Substitutions in a minibinder against an antibiotic biosynthesis monooxygenase

The target was an antibiotic biosynthesis monooxygenase from Streptomycetaceae, possibly a single domain of it.

Target sequence: MEVFPEMAMDFERTWREVGESISREPDNLGQTLVRDTEEEGVYWVLSDWTSEDRFRAFEVSERHLAHRLKLKPYRRGGAMHVTEVIREIAPA

Starting binder: LSLEEILQAFERELERIPGVIVDIMIERDRRGRLIPNIVVYLDKETIPDPEERARVMREVRRRAARYEARLNREFARGPGQEIEFVIHPLLI

Structure prediction before any mutation:
Amino acid sequence: MEVFPEMAMDFERTWREVGESISREPDNLGQTLVRDTEEEGVYWVLSDWTSEDRFRAFEVSERHLAHRLKLKPYRRGGAMHVTEVIREIAPA
Amino acid sequence: LSLEEILQAFERELERIPGVIVDIMIERDRRGRLIPNIVVYLDKETIPDPEERARVMREVRRRAARYEARLNREFARGPGQEIEFVIHPLLI
């Protein structure tokens, strides 16, 4: 996600509110917001779901489109990718 | 212009229509085909007449078709790599 740099604090606060709402979805397994350390205003969101089908149904739901509307004023652009975990290594 | 800059121009063009807010998320399918996911929010207070909202959406889709064609001419990599806009209207 690209955010107007002067609105970064307001974006982070609003994202937390949206993220708390999304965390109550039965198929959401958690979310993390990270800020790019090199490019100002660039953020990544990691969102974990029970399945791609459940995420896709949520993605197009009216309640989630309302979430996107709340974040729209802060965003300059965005992209989304669906990934699958193929290996996870725990700390020793 | 980059693909992202052309999509931002499309977004700004549509947002000149009173009562229209546009949010674009660039997605990819598993073959790497770009799918701009476009949400068009229509404000019921600004556009209270359903017939006028329908006219606005026809104009949105018409402009989208021109931008989609432009992006395919400039950025599509070949057969099976066509760029396809997906448009979701929502009343707010």

All structures and outcomes here were computed predictions, and none was confirmed by experiment.

Step 1 changed P to E at position 50 of the binder and was predicted to be tolerated, with no real change. Neither residue, in the second helix, made steady contact with the target. The starting design remained the baseline.

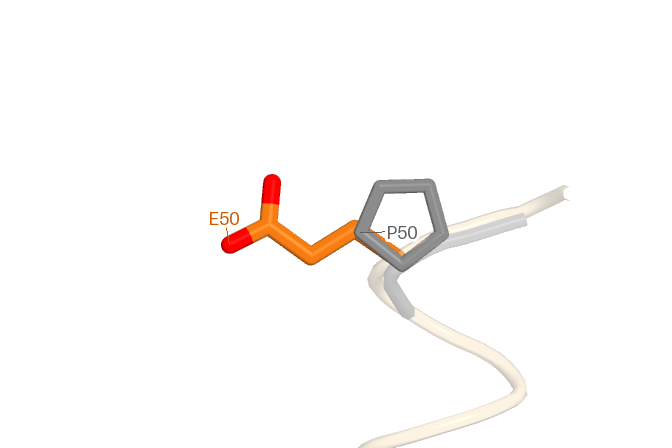
P to E at position 50, with the old side chain gray and the new one orange; target residues, blue in close-ups, are too distant to be drawn. These views use one predicted model apiece and draw its polar contacts as dashes; the text follows the consensus of the predictions, so the two can differ.

Step 2 combined V to F at position 22, E to N at 27 and N to L at 37. The set was predicted to be severely damaging, and the binder could not be placed reliably. In the baseline, binder V22 had a backbone hydrogen bond to target K72, E27 a salt bridge to target R56, and N37 a hydrogen bond to target R68. Removing two polar partners of arginines may have contributed.

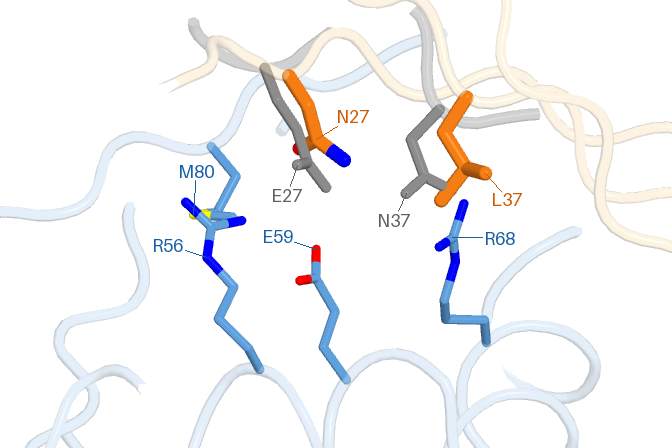
E to N at 27 and N to L at 37, laid onto the baseline pose, with target R56, E59, R68 and M80.

Step 3 changed E to K at position 15, I to L at 24, Y to K at 41 and L to R at 90. It was predicted to be highly damaging and gave no dependable complex. Binder E15 had paired with target K72, while Y41 and L90 had both covered target L65. Charge repulsion and charged groups on a hydrophobic patch were plausible, inseparable causes.

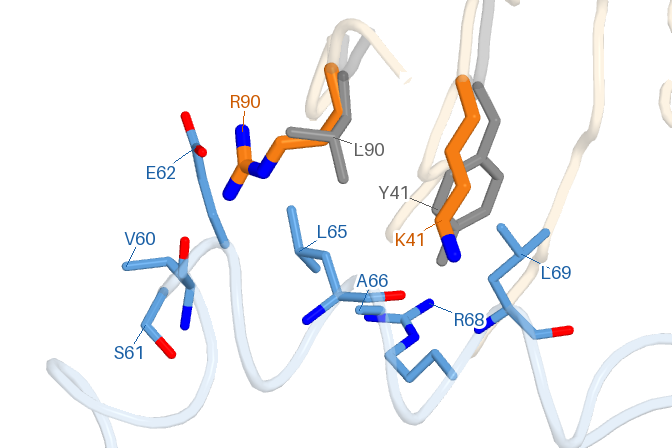
L to R at 90 and Y to K at 41, laid onto the baseline pose, with target residues including E62, L65 and L69.

Step 4, L to M at position 90, was predicted to be advantageous. Both side chains, on the third strand, lay against target E62 and L65, and the more flexible methionine may have fitted this helical surface better. Elsewhere, binder R30 gained a salt bridge to target D53. The M90 design became the baseline.

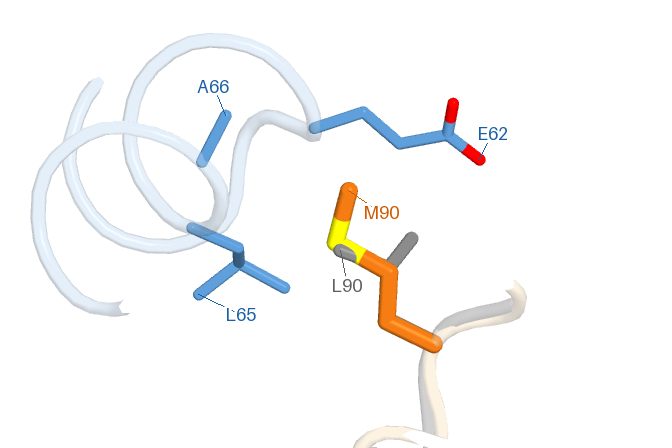
L to M at 90, with target E62, L65 and A66.

Step 5 made Q to N at position 8, Y to F at 41 and M to F at 90, a combination predicted to be damaging. Binder N8 lacked the glutamine's hydrogen bond to the backbone of target R76. F41 still touched target L65 and L69 but, without a hydroxyl, no longer bonded to their backbone. F90 kept the methionine's neighbours.

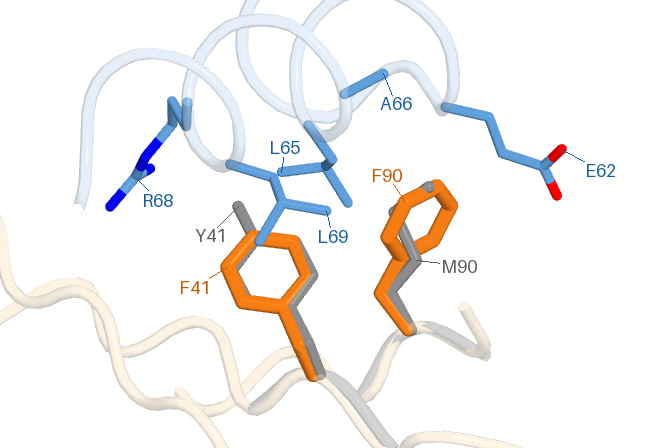
Y to F at 41 and M to F at 90, with target E62, L65, A66, R68 and L69.

In step 6, Q to N at position 8, E to R at 27 and D to S at 49 were together predicted to be damaging. Binder position 27 sat between opposite charges, so arginine traded a salt bridge with target R56 for one with target E59 and brought a positive charge near R56. N8 again lost its hydrogen bond, and loop position 49 stayed off the interface.

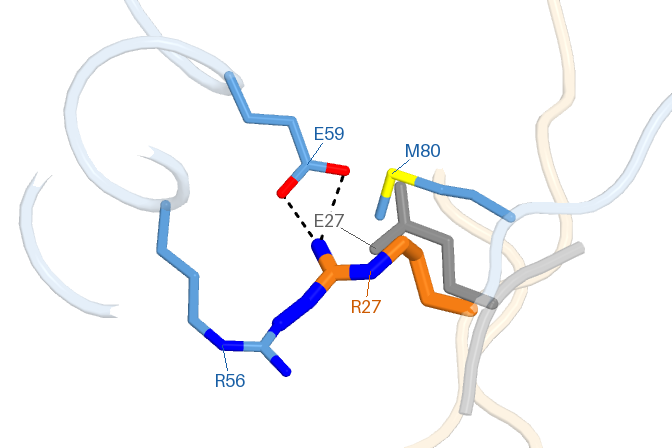
E to R at 27, with target R56, E59 and M80.

Step 7 changed D to S at position 49, P to A at 50, E to A at 51 and R to E at 58. These were predicted to be tolerated, without benefit, and were not kept. None of these loop and second-helix positions engaged the target before or after.

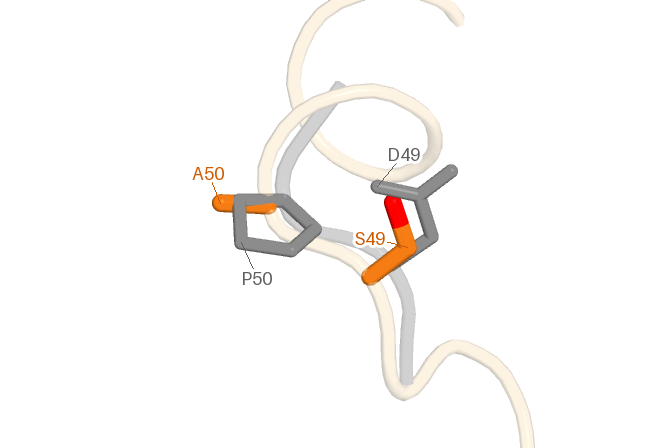
D to S at 49 and P to A at 50, with no target residue close enough to draw.

Step 8 brought together E to D at position 15, R to Q at 28, M to S at 90 and I to L at 92, and was predicted to be damaging. Binder D15 still paired with target K72, L92 still met target L69, and Q28 added a hydrogen bond to target H81. S90 bonded to target E62 but no longer covered L65, and binder R30 lost its salt bridge. The new hydrogen bonds apparently did not offset the losses.

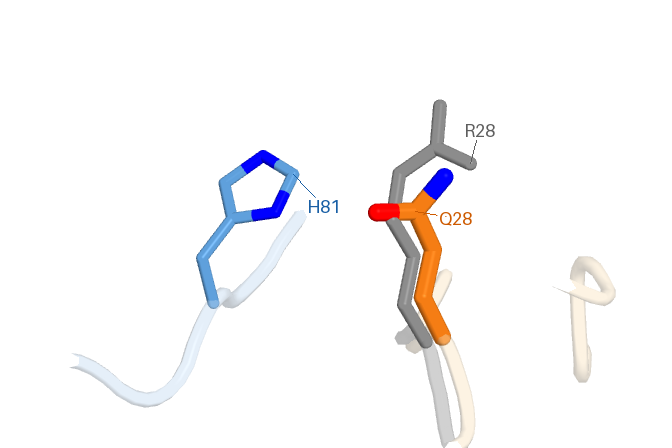
R to Q at 28, with target H81.

Step 9 tested Q to N at position 8 alone. It was predicted to be tolerated, leaving the baseline unchanged. The shorter side chain, on the first helix, only grazed target R76 instead of bonding to its backbone. That bond therefore seemed dispensable, which pointed to the other substitutions in steps 5 and 6.

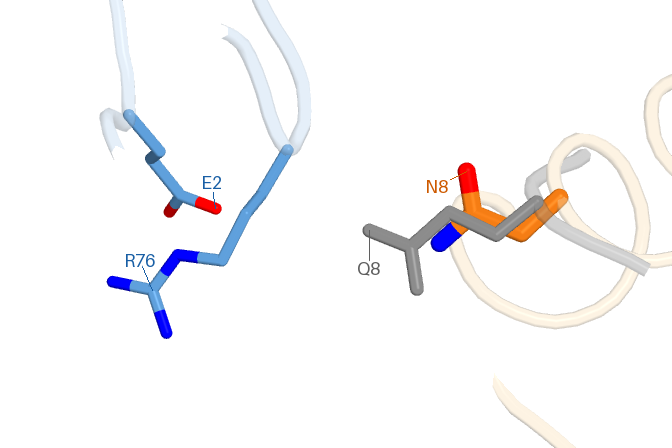
Q to N at 8, with target E2 and R76.

Step 10 changed E to Y at position 15, R to Y at 28, Y to D at 41 and H to I at 88. The predicted effect was severely damaging, with no trustworthy placement. The set removed an acidic partner of target K72 and replaced the ring covering target L65 and L69 with a carboxylate, and either could have mattered. Binder R28 had rested on target H81, while H88 had only brushed target V60.

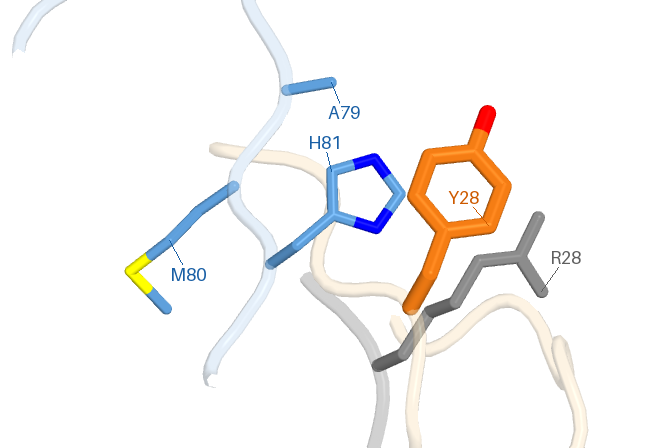
R to Y at 28, with target A79, M80 and H81.

Step 11, D to P at position 23, was predicted to be damaging. This first-strand aspartate had formed salt bridges with target R68 and R75, whereas proline lay against target L65 and R68. The binder shifted and made some new contacts, but its V22 lost the backbone hydrogen bond to target K72. Proline has neither a charge nor a backbone NH, and both absences may have counted.

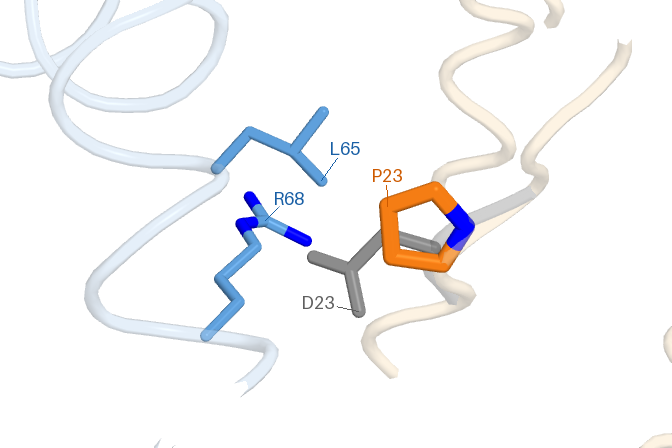
D to P at 23, with the old binder laid onto the new pose, beside target L65 and R68.

Step 12 made E to Q at position 4, G to S at 80 and M to L at 90, and was predicted to be damaging. Binder Q4 just reached the target loop from R76 to G78, S80 made no steady contact, and R28 came away from target H81. Leucine kept the same neighbours as methionine, though step 4 suggested that the reversal carried a cost.

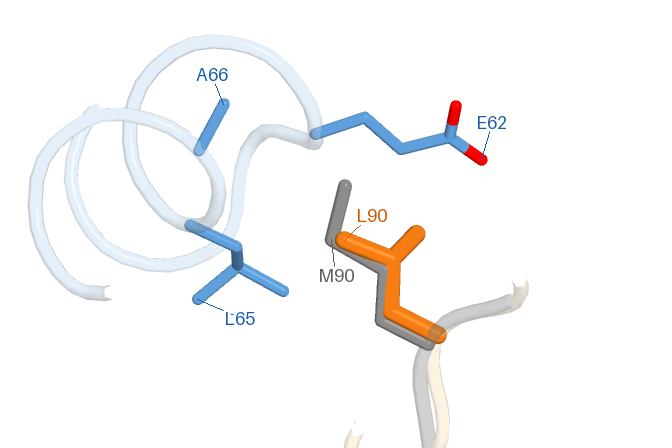
M to L at 90, with target E62, L65 and A66.

Step 13 combined M to W at position 25, I to L at 26, V to F at 39 and H to V at 88. This was predicted to be highly damaging and left the binding mode uncertain. Binder M25 and I26 had run along target G78 to M80, with I26 pairing backbone to backbone, and V39 had touched target L65. The larger aromatic side chains may have crowded these surfaces.

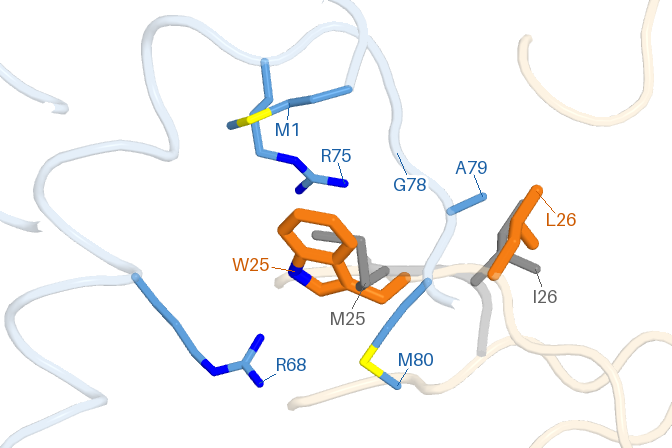
M to W at 25 and I to L at 26, with target residues including R75, G78, A79 and M80.

Step 14 changed only I to E at position 21 and was predicted to be severely damaging. No reliable complex emerged. The first-strand isoleucine had nestled against target L69 and K72. Although the lysine offered a possible charge partner, the site appeared to need a hydrophobic side chain.

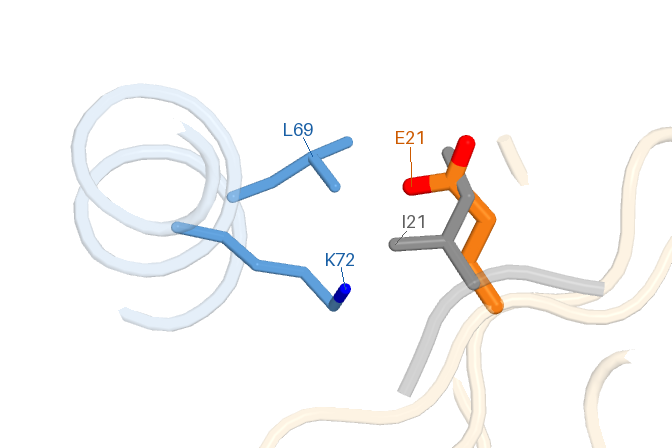
I to E at 21, with target L69 and K72.

In step 15, I to Y at position 6, R to I at 28 and N to D at 37 were predicted to be advantageous. On the second strand, binder D37 formed a salt bridge and a backbone hydrogen bond with target R68, where asparagine had only hydrogen bonded, although the new charge lay near target E59. I28 paired its backbone with that of target M80, perhaps helped by isoleucine's preference for strands. Y6 stayed clear of the target, M25 moved from target M80 to R75, and R30 lost its bridge to target D53. No single substitution could be credited, and all three entered the baseline.

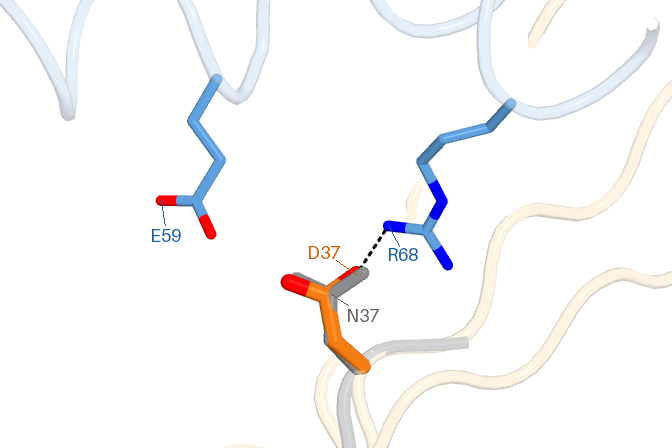
N to D at 37, with target E59 and R68.

Step 16 repeated P to E at position 50 on the new baseline. It was again predicted to be tolerated with little effect, made no lasting target contact and was not retained.

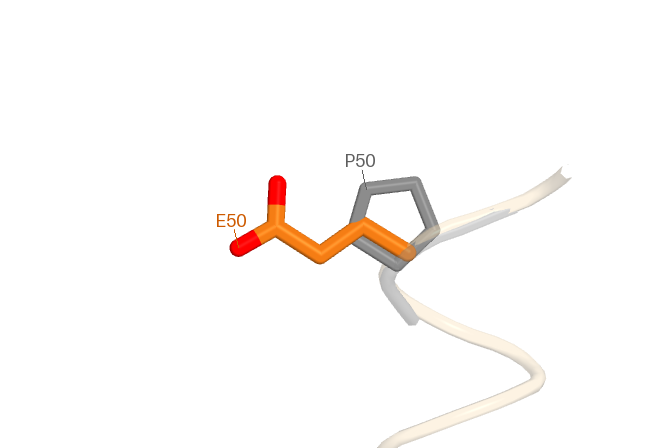
P to E at 50, with no target residue close enough to draw.

Step 17 changed L to M at position 1, Q to N at 8, L to N at 34 and V to R at 86, and was predicted to be advantageous. Valine had not reached the target, but binder R86, on the third strand, formed a salt bridge with target E59 despite the nearby target R56. This was a plausible source of the gain, though not isolated. Binder M1 and N34 stayed outside the interface, and N8 gave up the bond to target R76. The backbone of target G78 now bonded to binder E4 instead of I26. All four substitutions were carried forward.

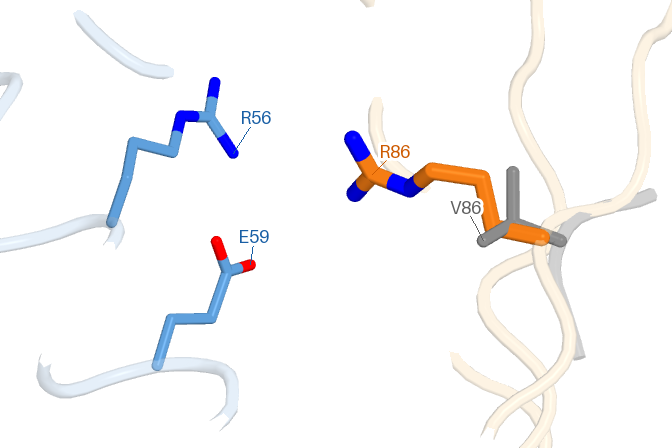
V to R at 86, with target R56 and E59.

Step 18 made I to R at position 28, Y to F at 41 and R to V at 86, which together were predicted to be damaging. Binder R28 kept the backbone pairing with target M80 but not the contact with target H81. The tyrosine's hydrogen bonds and the salt bridge to target E59 both disappeared, and backbone bonds regained by binder D23 and I26 evidently did not compensate.

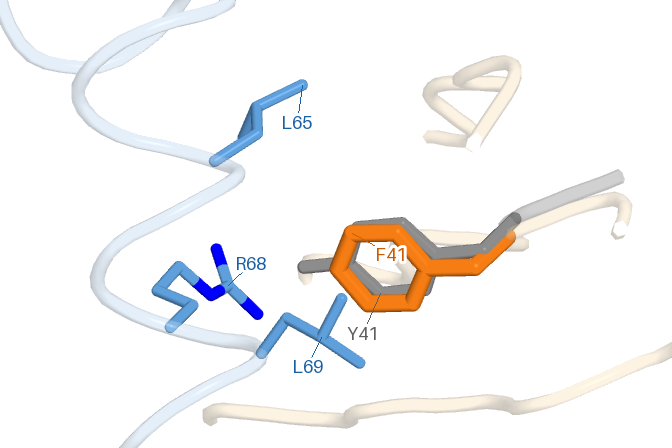
Y to F at 41, with target L65, R68 and L69.

Step 19, E to D at position 15, was predicted to be tolerated, about level with the baseline, and was not kept. The shorter acid on the first helix still paired with target K72, suggesting that side-chain length mattered little for this bridge.

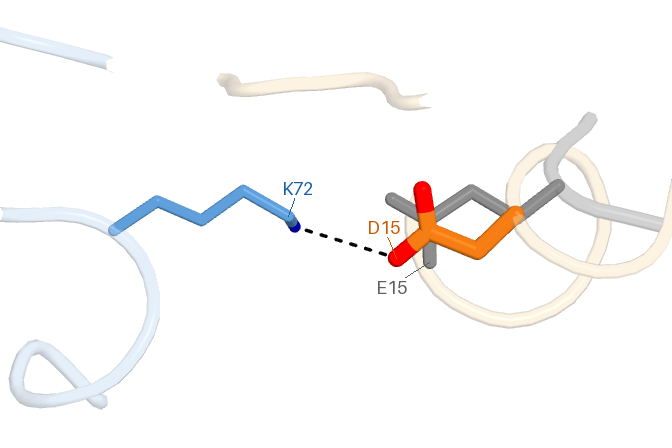
E to D at 15, with target K72.

The best design came from step 17 and was predicted to be far better than the start. It carried M1, Y6, N8, I28, N34, D37, R86 and M90.

Final binder: MSLEEYLNAFERELERIPGVIVDIMIEIDRRGRNIPDIVVYLDKETIPDPEERARVMREVRRRAARYEARLNREFARGPGQEIEFRIHPMLI

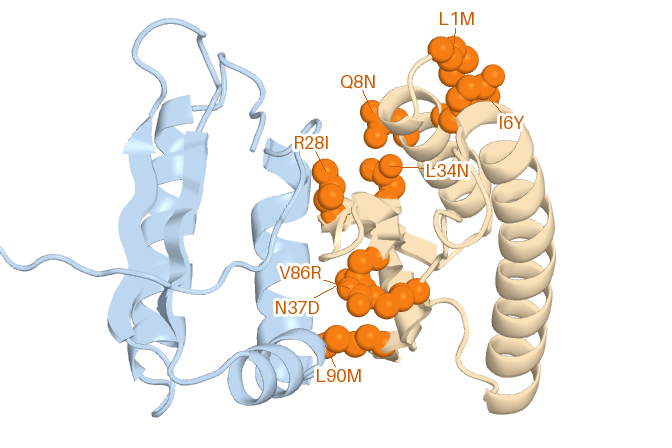
The final complex, with the target pale blue, the binder pale orange and side chains that differ from the start as orange spheres.

Overall, the predictions favored a binder whose first strand, from position 21 to 28, made backbone hydrogen bonds along target K72, R75 and M80. They favored hydrophobic cover for target L65 and L69, supplied by binder I21, V39, Y41, M90 and I92. Single substitutions supported isoleucine over glutamate at 21 and methionine over leucine at 90. Every set that replaced Y41 fared worse, though that position was never tested alone.

Around this patch, the favored designs matched the target's charges: acids at binder 11 and 15 for target K72, at 23 for target R68 and R75, at 27 for target R56 and at 37 for target R68, with arginine at 86 for target E59. Position 11 was never varied, and the evidence for 27, 37 and 86 came from combined substitutions. The predictions argued against an acid at 21 and proline at 23 and, less directly, against charges at 41 or 90, charge reversals at 15 or 27, and bulky aromatics at 22, 25 or 39.